# A helical minibinder against a sensor-regulator protein from Sandaracinus amylolyticus

A loop proline is the landmark of this site on the two-component hybrid sensor and regulator of Sandaracinus amylolyticus. Beside it runs a helix bearing both acidic and hydrophobic side chains.

The target sequence, possibly a single domain of the protein, is: MDVVIVDDHDDTREVAAEVLRLQGFAVRDFARAEDALDAMESEPPRAAIIDLTLGAMSGEDLARKLRSTGTADHVALVAMTGHTSARENEERLWDCVLIKPVDPFDLARTLRDIVAQK

The 70-residue starting binder is: SERIRQELEFVRRIIHIFRLLKRQLRRAIRETDDPEKRAEWRRQIRQKSYAIGELEELEREYEEELRRAQ

Modelled complex:
Amino acid sequence: MDVVIVDDHDDTREVAAEVLRLQGFAVRDFARAEDALDAMESEPPRAAIIDLTLGAMSGEDLARKLRSTGTADHVALVAMTGHTSARENEERLWDCVLIKPVDPFDLARTLRDIVAQK
Amino acid sequence: SERIRQELEFVRRIIHIFRLLKRQLRRAIRETDDPEKRAEWRRQIRQKSYAIGELEELEREYEEELRRAQ
Repeated sequence: MDVVIVDDHDDTREVAAEVLRLQGFAVRDFARAEDALDAMESEPPRAAIIDLTLGAMSGEDLARKLRSTGTADHVALVAMTGHTSARENEERLWDCVLIKPVDPFDLARTLRDIVAQK
Repeated sequence: SERIRQELEFVRRIIHIFRLLKRQLRRAIRETDDPEKRAEWRRQIRQKSYAIGELEELEREYEEELRRAQ
């Protein structure tokens, strides 16, 4: 399964990428939303895991851009956040919202379940 | 000798993953005041540290076996 991870914290991004690769995923990881957007528009993944607390471009802005262009029609969008707020999915941007810290070994099963629903 | 090399690479990869997990948990602890979550995450860090120590010993044993096989 081809997956994109977007998180500006090296520790979170690297451990998720390494564990997913160990479990057979093809992972592209990005520290910056702009770089991830360019990559996903060029080659859409099956799923994208996006941290909401990115630097200049928020994870919500990235998701909105993907949804608006139709790029995300077949992409499962998964948010990672420090805590749940009522506003995080008001626009129905996300197929799933995960609360950090996310156990990267559980993440693979979650991705397979979400992708199977789409 | 090829099998030992593959096993050594796998052990090193697991050590690396456990070190990354510890860093992720330390940051999560710094970012929360919930004492129950902090205590649980500290316990997980201690478990990973113990496991790393055991894996590092195994790593050294494989390294010695490769050196003797050359």

All structures and binding outcomes here are computed predictions, with no experimental measurement behind them. Each candidate carries substitutions in the template, the best binder so far, and is compared with it. Substituted positions lie in the binder's first helix unless stated otherwise.

## Along the target helix

Ile17Leu with Arg27Glu is likely a major setback. In the template, Ile17 packs against the target's Glu18 and Val19. Arg27 touches the target's His9, forms a salt bridge with Asp11 and hydrogen-bonds to Thr12, though it lies near the like-charged Lys100. The candidate cannot be placed reliably, so its contacts are unknown. A glutamate facing Asp11 could be repelled, but the reshaped side chain at 17 may also contribute.

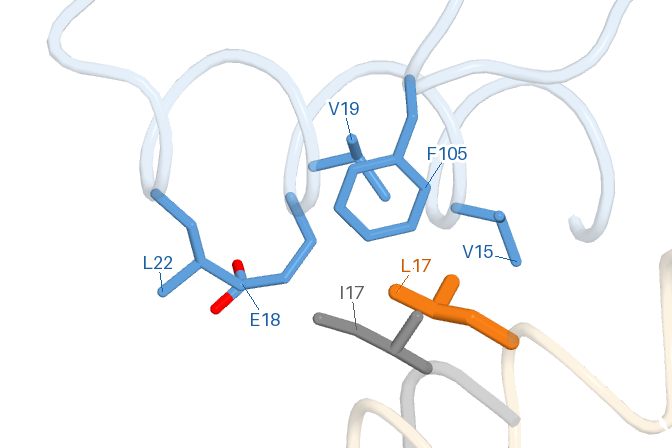
Ile17Leu near the target's Glu18, Val19 and Leu22, with the old side chain gray, the new one orange and target residues blue. Each close-up shows one of several predicted models, with close polar atoms joined by dashes; the text follows the consensus of the predictions, so the two can differ.

Computed for Arg13Leu with Ile14Leu: weaker binding. Arg13 pairs with the target's Glu18 and rests on Leu22, which Ile14 only grazes. Leucine cannot form that salt bridge, a possible cost, although no dependable model of the complex emerges to show it.

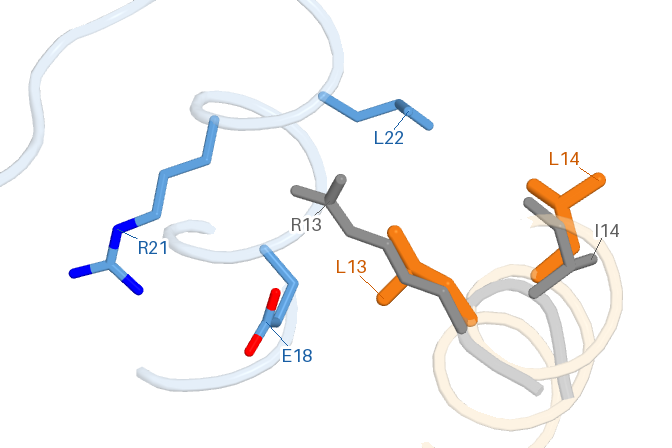
Arg13Leu and Ile14Leu beside the target's Glu18, Arg21 and Leu22.

## The proline loop and its neighboring helix

Leu21Trp with Gln47Glu seems to enhance predicted affinity. Leu21 touches the target's Val15 and Pro104, whereas tryptophan spreads across Pro101, Val102, Asp103 and Pro104. The binder's Arg23, Gln24 and Leu25 also gain packing on the target's Asp11, Thr12 and Pro101, respectively. Position 47, in the second helix, makes no lasting contact in either form. A broad ring plausibly suits this proline-rich surface, but its effect is not isolated. Both substitutions enter the template.

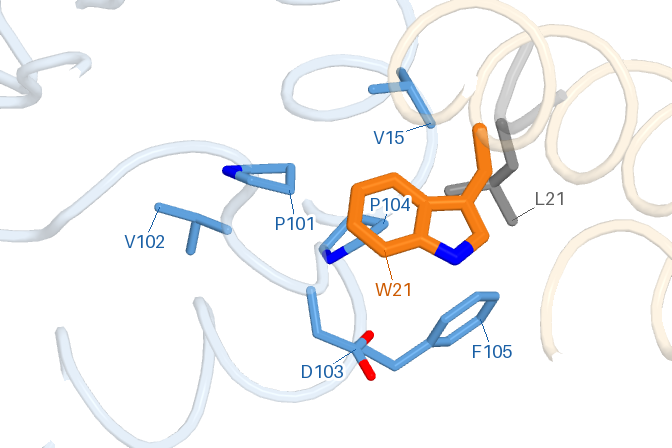
Leu21Trp with the target's Val15 and the stretch from Pro101 to Phe105.

Ile14Met with Gln24Met yields a binder predicted to grip the target far more firmly than the template does. Met24 keeps the glutamine's contacts with the target's Thr12 and Pro101 and adds Val15, suggesting that a flexible, nonpolar chain fits between helix and loop. Met14 only brushes the target's Leu22 and Phe105. The binder's Trp21 trades Pro101 and Val102 for Phe105, while Arg27 gains packing on Asp11 and loses its hydrogen bond to Thr12. Both methionines are carried forward.

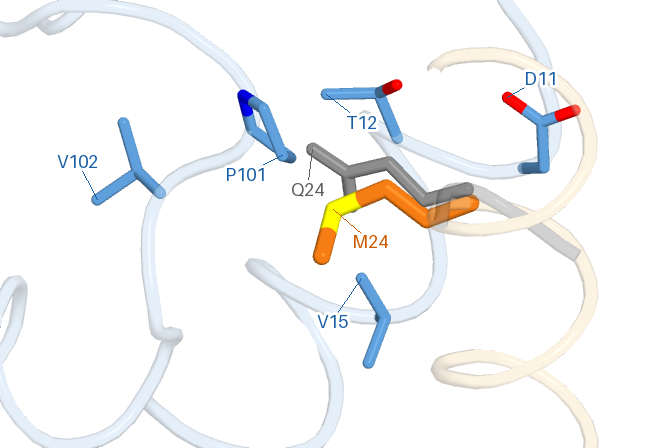
Gln24Met among the target's Thr12, Val15 and Pro101.

It seems that His16Tyr with Leu20Glu, placed in the template, is highly unfavorable to predicted binding. His16 lies against the target's Glu18, and Leu20 covers Glu14, Val15 and Glu18. No trustworthy arrangement is found for the candidate. Exchanging leucine for a negative charge between these glutamates is a likely liability, though the bulkier tyrosine cannot be excluded.

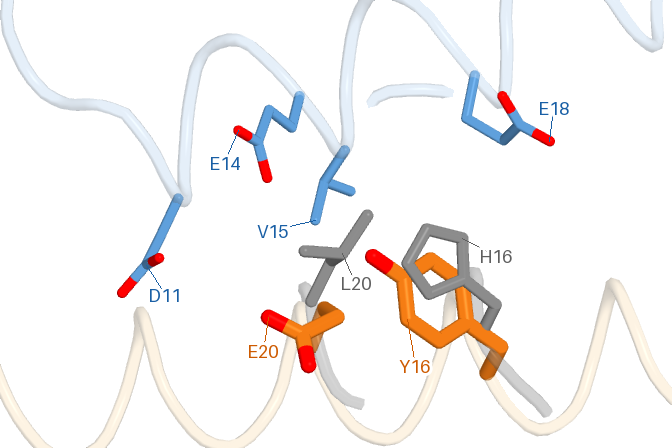
Leu20Glu and His16Tyr facing the target's Glu14, Val15 and Glu18.

Ala28His is likely an improvement. Both side chains touch the target's Pro101, but the imidazole ring may offer the proline more surface than a methyl group does. The binder's Met24 now also reaches the target's Asp11, and Arg27 recovers its hydrogen bond to Thr12 while again approaching Lys100. His28 joins the template.

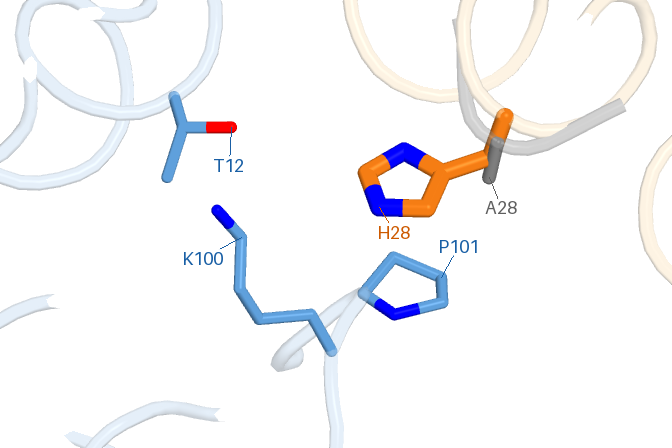
Ala28His near the target's Thr12, Lys100 and Pro101.

## The margins of the interface

Computed for His16Val with Arg19Glu: essentially unaltered binding. Valine gives up the histidine's contact with the target's Glu18, and position 19 has no persistent partner with either charge. Both positions appear peripheral, and the template stands.

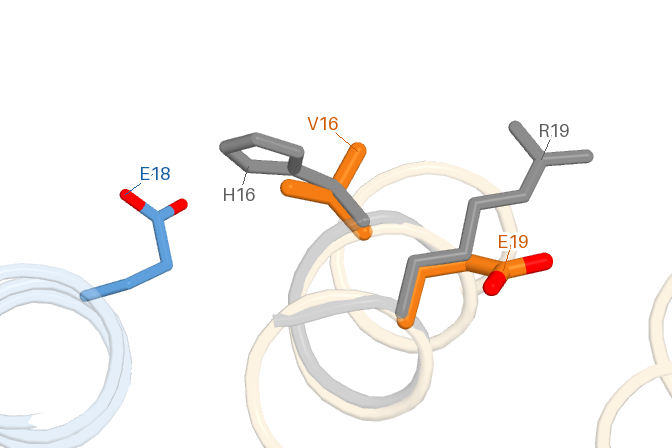
His16Val and Arg19Glu with the target's Glu18.

Phe10Val with Trp41Ile seems to diminish predicted affinity. Phe10 rests on the target's Leu22, and Trp41 reaches Pro101 from the second helix. Neither smaller residue holds its contact, and the binder's Met24 also leaves Pro101. Hydrophobic packing thins at both ends of the site, and either loss could be responsible.

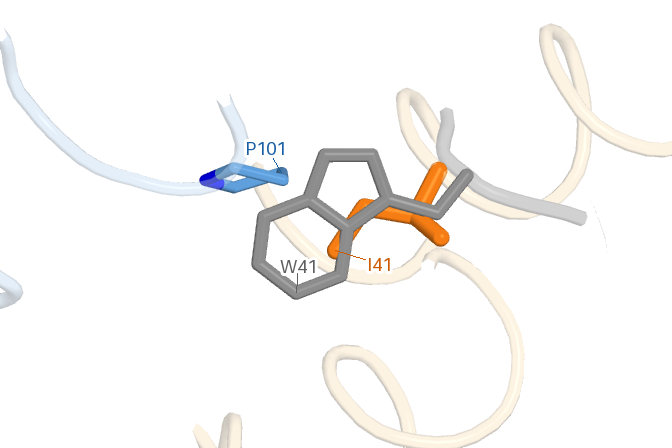
Trp41Ile opposite the target's Pro101.

Phe10Met yields a binder expected to grip the target about as firmly as the template. Methionine still packs against the target's Leu22, so an aromatic ring appears unnecessary here. The template keeps Phe10.

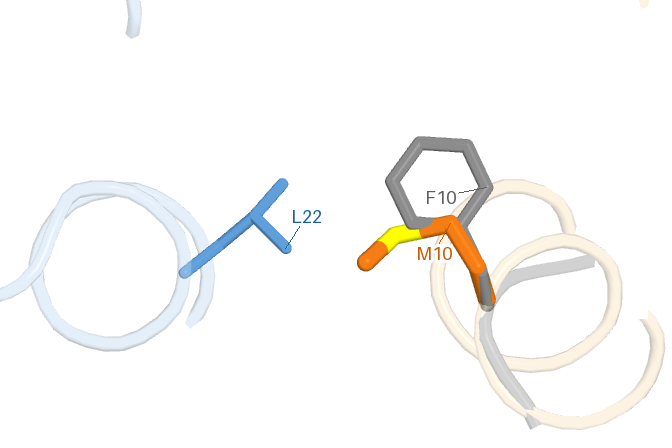
Phe10Met beside the target's Leu22.

## Between the acidic patch and the proline

It seems that Met24Gln, which restores the starting residue, is unfavorable to predicted binding. Methionine spans the target's Asp11, Thr12, Val15 and Pro101. Glutamine retains Asp11 and hydrogen-bonds to Thr12 but loses the valine and proline. This single substitution isolates a benefit of Met24 and suggests that nonpolar packing outweighs a hydrogen bond here.

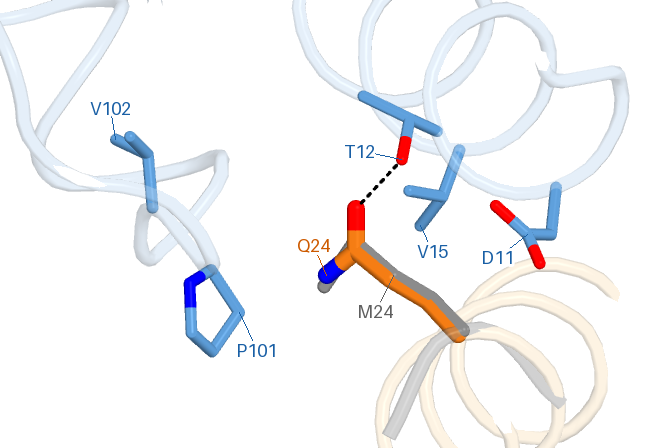
Met24Gln among the target's Asp11, Thr12, Val15 and Pro101.

Arg23His likely makes little difference. Arginine packs on the target's Asp11 and forms a salt bridge with Glu14, whereas histidine merely skims Asp11. The bridge appears dispensable, perhaps because water competes for both charges. Arg23 stays in the template.

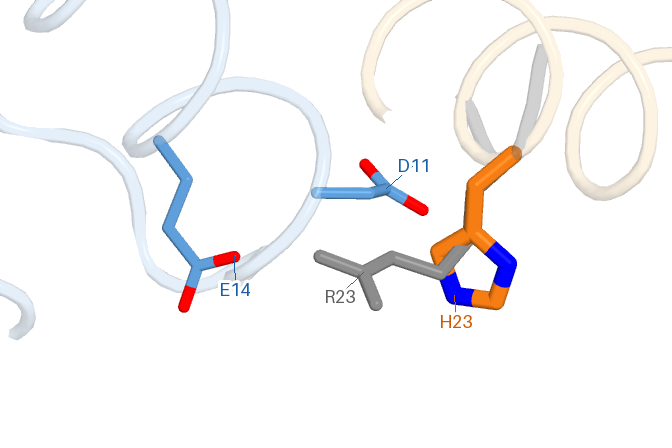
Arg23His near the target's Asp11 and Glu14.

Computed for Arg23Tyr with Leu25Gln: much weaker binding. Tyrosine keeps contact with the target's Asp11 but forfeits the bridge to Glu14. Glutamine loses the leucine's packing on Pro101, the binder's Met24 also loses that proline, and Arg27 moves away from the target's Lys100. Since His23 is tolerated without the bridge, uncovering Pro101 is the likelier cause, although tyrosine's bulk may matter.

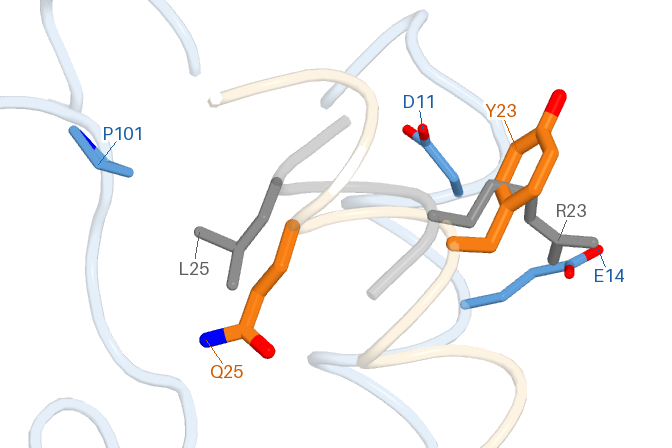
Arg23Tyr and Leu25Gln with the target's Asp11, Glu14 and Pro101.

## The binder's amino-terminal turns

Gln6Arg with His16Val seems to leave predicted affinity intact. Position 6 makes no stable contact before or after, and Val16 again lets go of the target's Glu18. That contact appears to count for little, and neither substitution is retained.

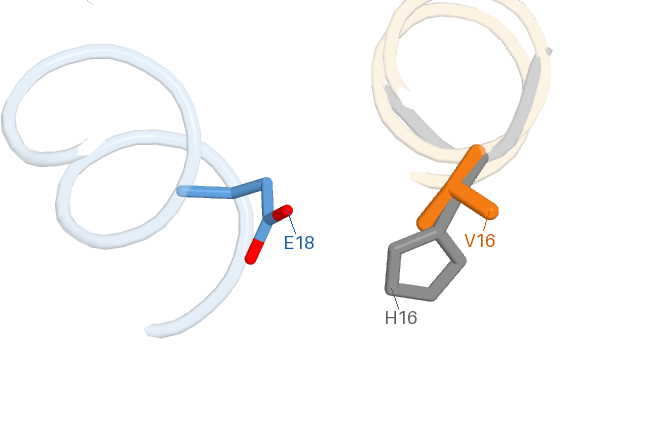
His16Val opposite the target's Glu18.

Phe10Leu yields a binder modelled to hold the target about as firmly as the template. Leucine makes only glancing contact with the target's Leu22, so close packing there seems optional. This points toward Trp41Ile as the costlier partner of Phe10Val, without establishing it. Phe10 remains.

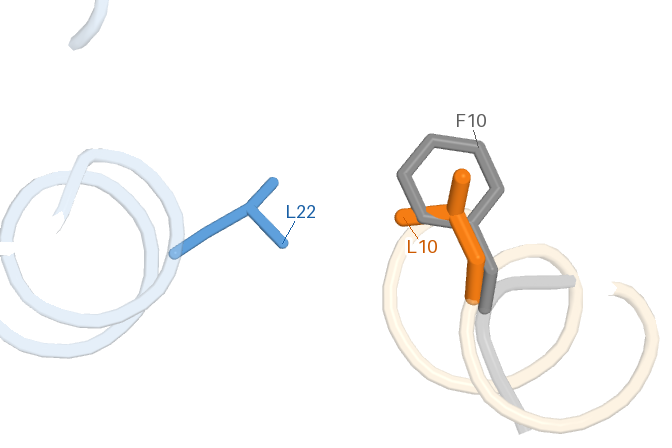
Phe10Leu next to the target's Leu22.

## The Leu22 edge and the proline pocket

It seems that Arg13Gln with His28Lys is strongly unfavorable to predicted binding. In the present template, Arg13 packs on the target's Leu22 without a steady bridge to Glu18, and glutamine preserves that packing. Lys28 loses the histidine's contact with Pro101 and may be repelled by the target's Lys100. The binder's Met14 gains Leu22, but Leu20 loses Val15, Trp21 loses Asp103, and Arg23 loses its bridge to the target's Glu14. The disruption is widespread and cannot be assigned to one substitution.

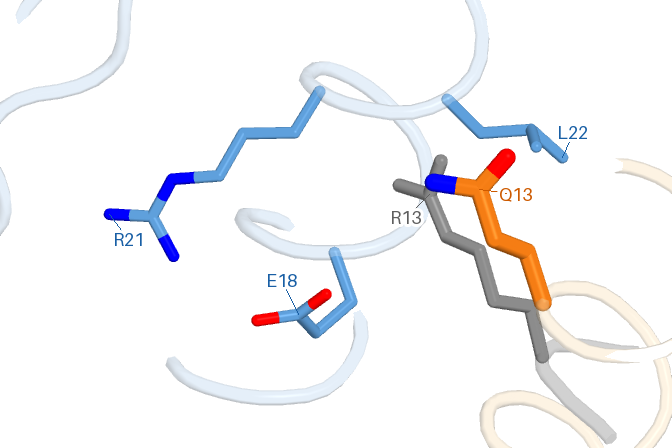
Arg13Gln near the target's Glu18, Arg21 and Leu22.

Arg13Ser with Met24Glu is likely a severe setback. Serine scarcely reaches the target's Leu22. Glu24 packs against and hydrogen-bonds to Thr12 but abandons Asp11, Val15 and Pro101, plausibly because a carboxylate suits neither an acidic neighbor nor a nonpolar surface. The binder's His16 gains a hydrogen bond to the target's Glu14, and Ile17 and Phe18 take up Phe105 as Trp21 leaves it. Arg23 loses its salt bridge, and Arg27 its packing on Asp11.

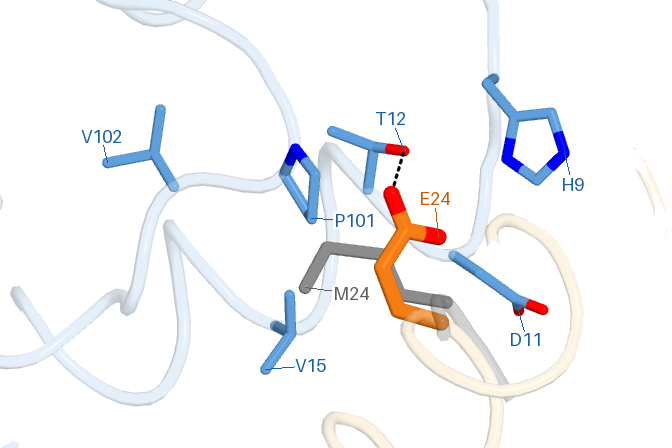
Met24Glu among the target's Asp11, Thr12, Val15 and Pro101.

Computed for Arg13Ile with Met24Gln: weaker binding. Isoleucine touches the target's Leu22 only lightly. Gln24 contacts Asp11 and Thr12, hydrogen-bonding to the latter, but again misses Val15 and Pro101. The outcome resembles that of Met24Gln alone, so Arg13Ile need not add any cost.

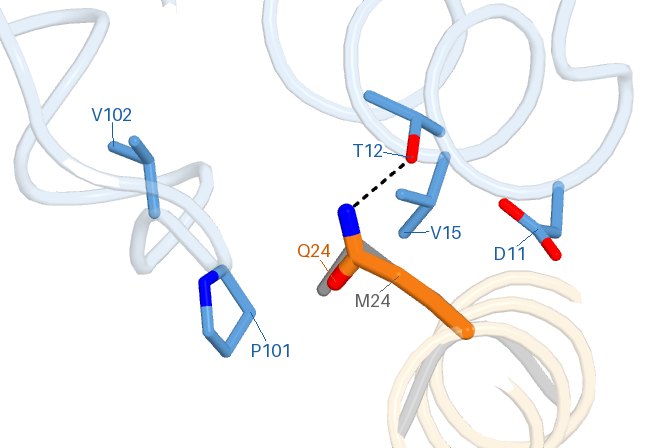
Met24Gln with the target's Asp11, Thr12, Val15 and Pro101.

## What the target asks of a binder

The best design is the template established by Ala28His, which also carries Ile14Met, Leu21Trp, Gln24Met and Gln47Glu. Its interface is modelled with confidence, and it is predicted to bind far better than the starting binder.

Its sequence is: SERIRQELEFVRRMIHIFRLWKRMLRRHIRETDDPEKRAEWRRQIREKSYAIGELEELEREYEEELRRAQ

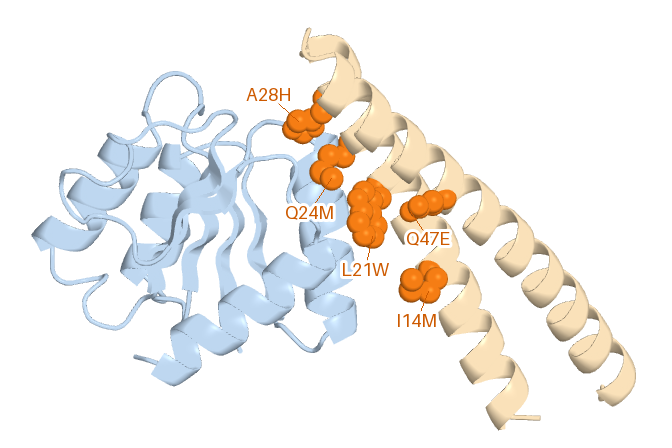
The final complex, with the target pale blue, the binder pale orange and side chains that differ from the start as orange spheres.

The predictions favor close packing around the target's Pro101. The clearest evidence supports a flexible, nonpolar methionine at binder position 24, reaching both Val15 and the proline, and histidine over alanine at 28. Leu25 and Trp41 complete this cover, and Trp21 lays a large ring across the target's Asp103, Pro104 and Phe105, although these are tested only in paired substitutions.

On similarly paired evidence, the predictions favor keeping hydrophobic Ile17 and Leu20 against the target helix and a positive Arg27 at Asp11. Arg13 is prudent to retain, though its own contribution is unresolved. Position 10 accepts methionine or leucine, 23 accepts histidine, and 6, 16 and 19 appear permissive.

The changes to avoid are glutamate at binder positions 20, 24 or 27, near the target's acidic residues, and any substitution that draws a side chain away from Pro101, even in exchange for a hydrogen bond.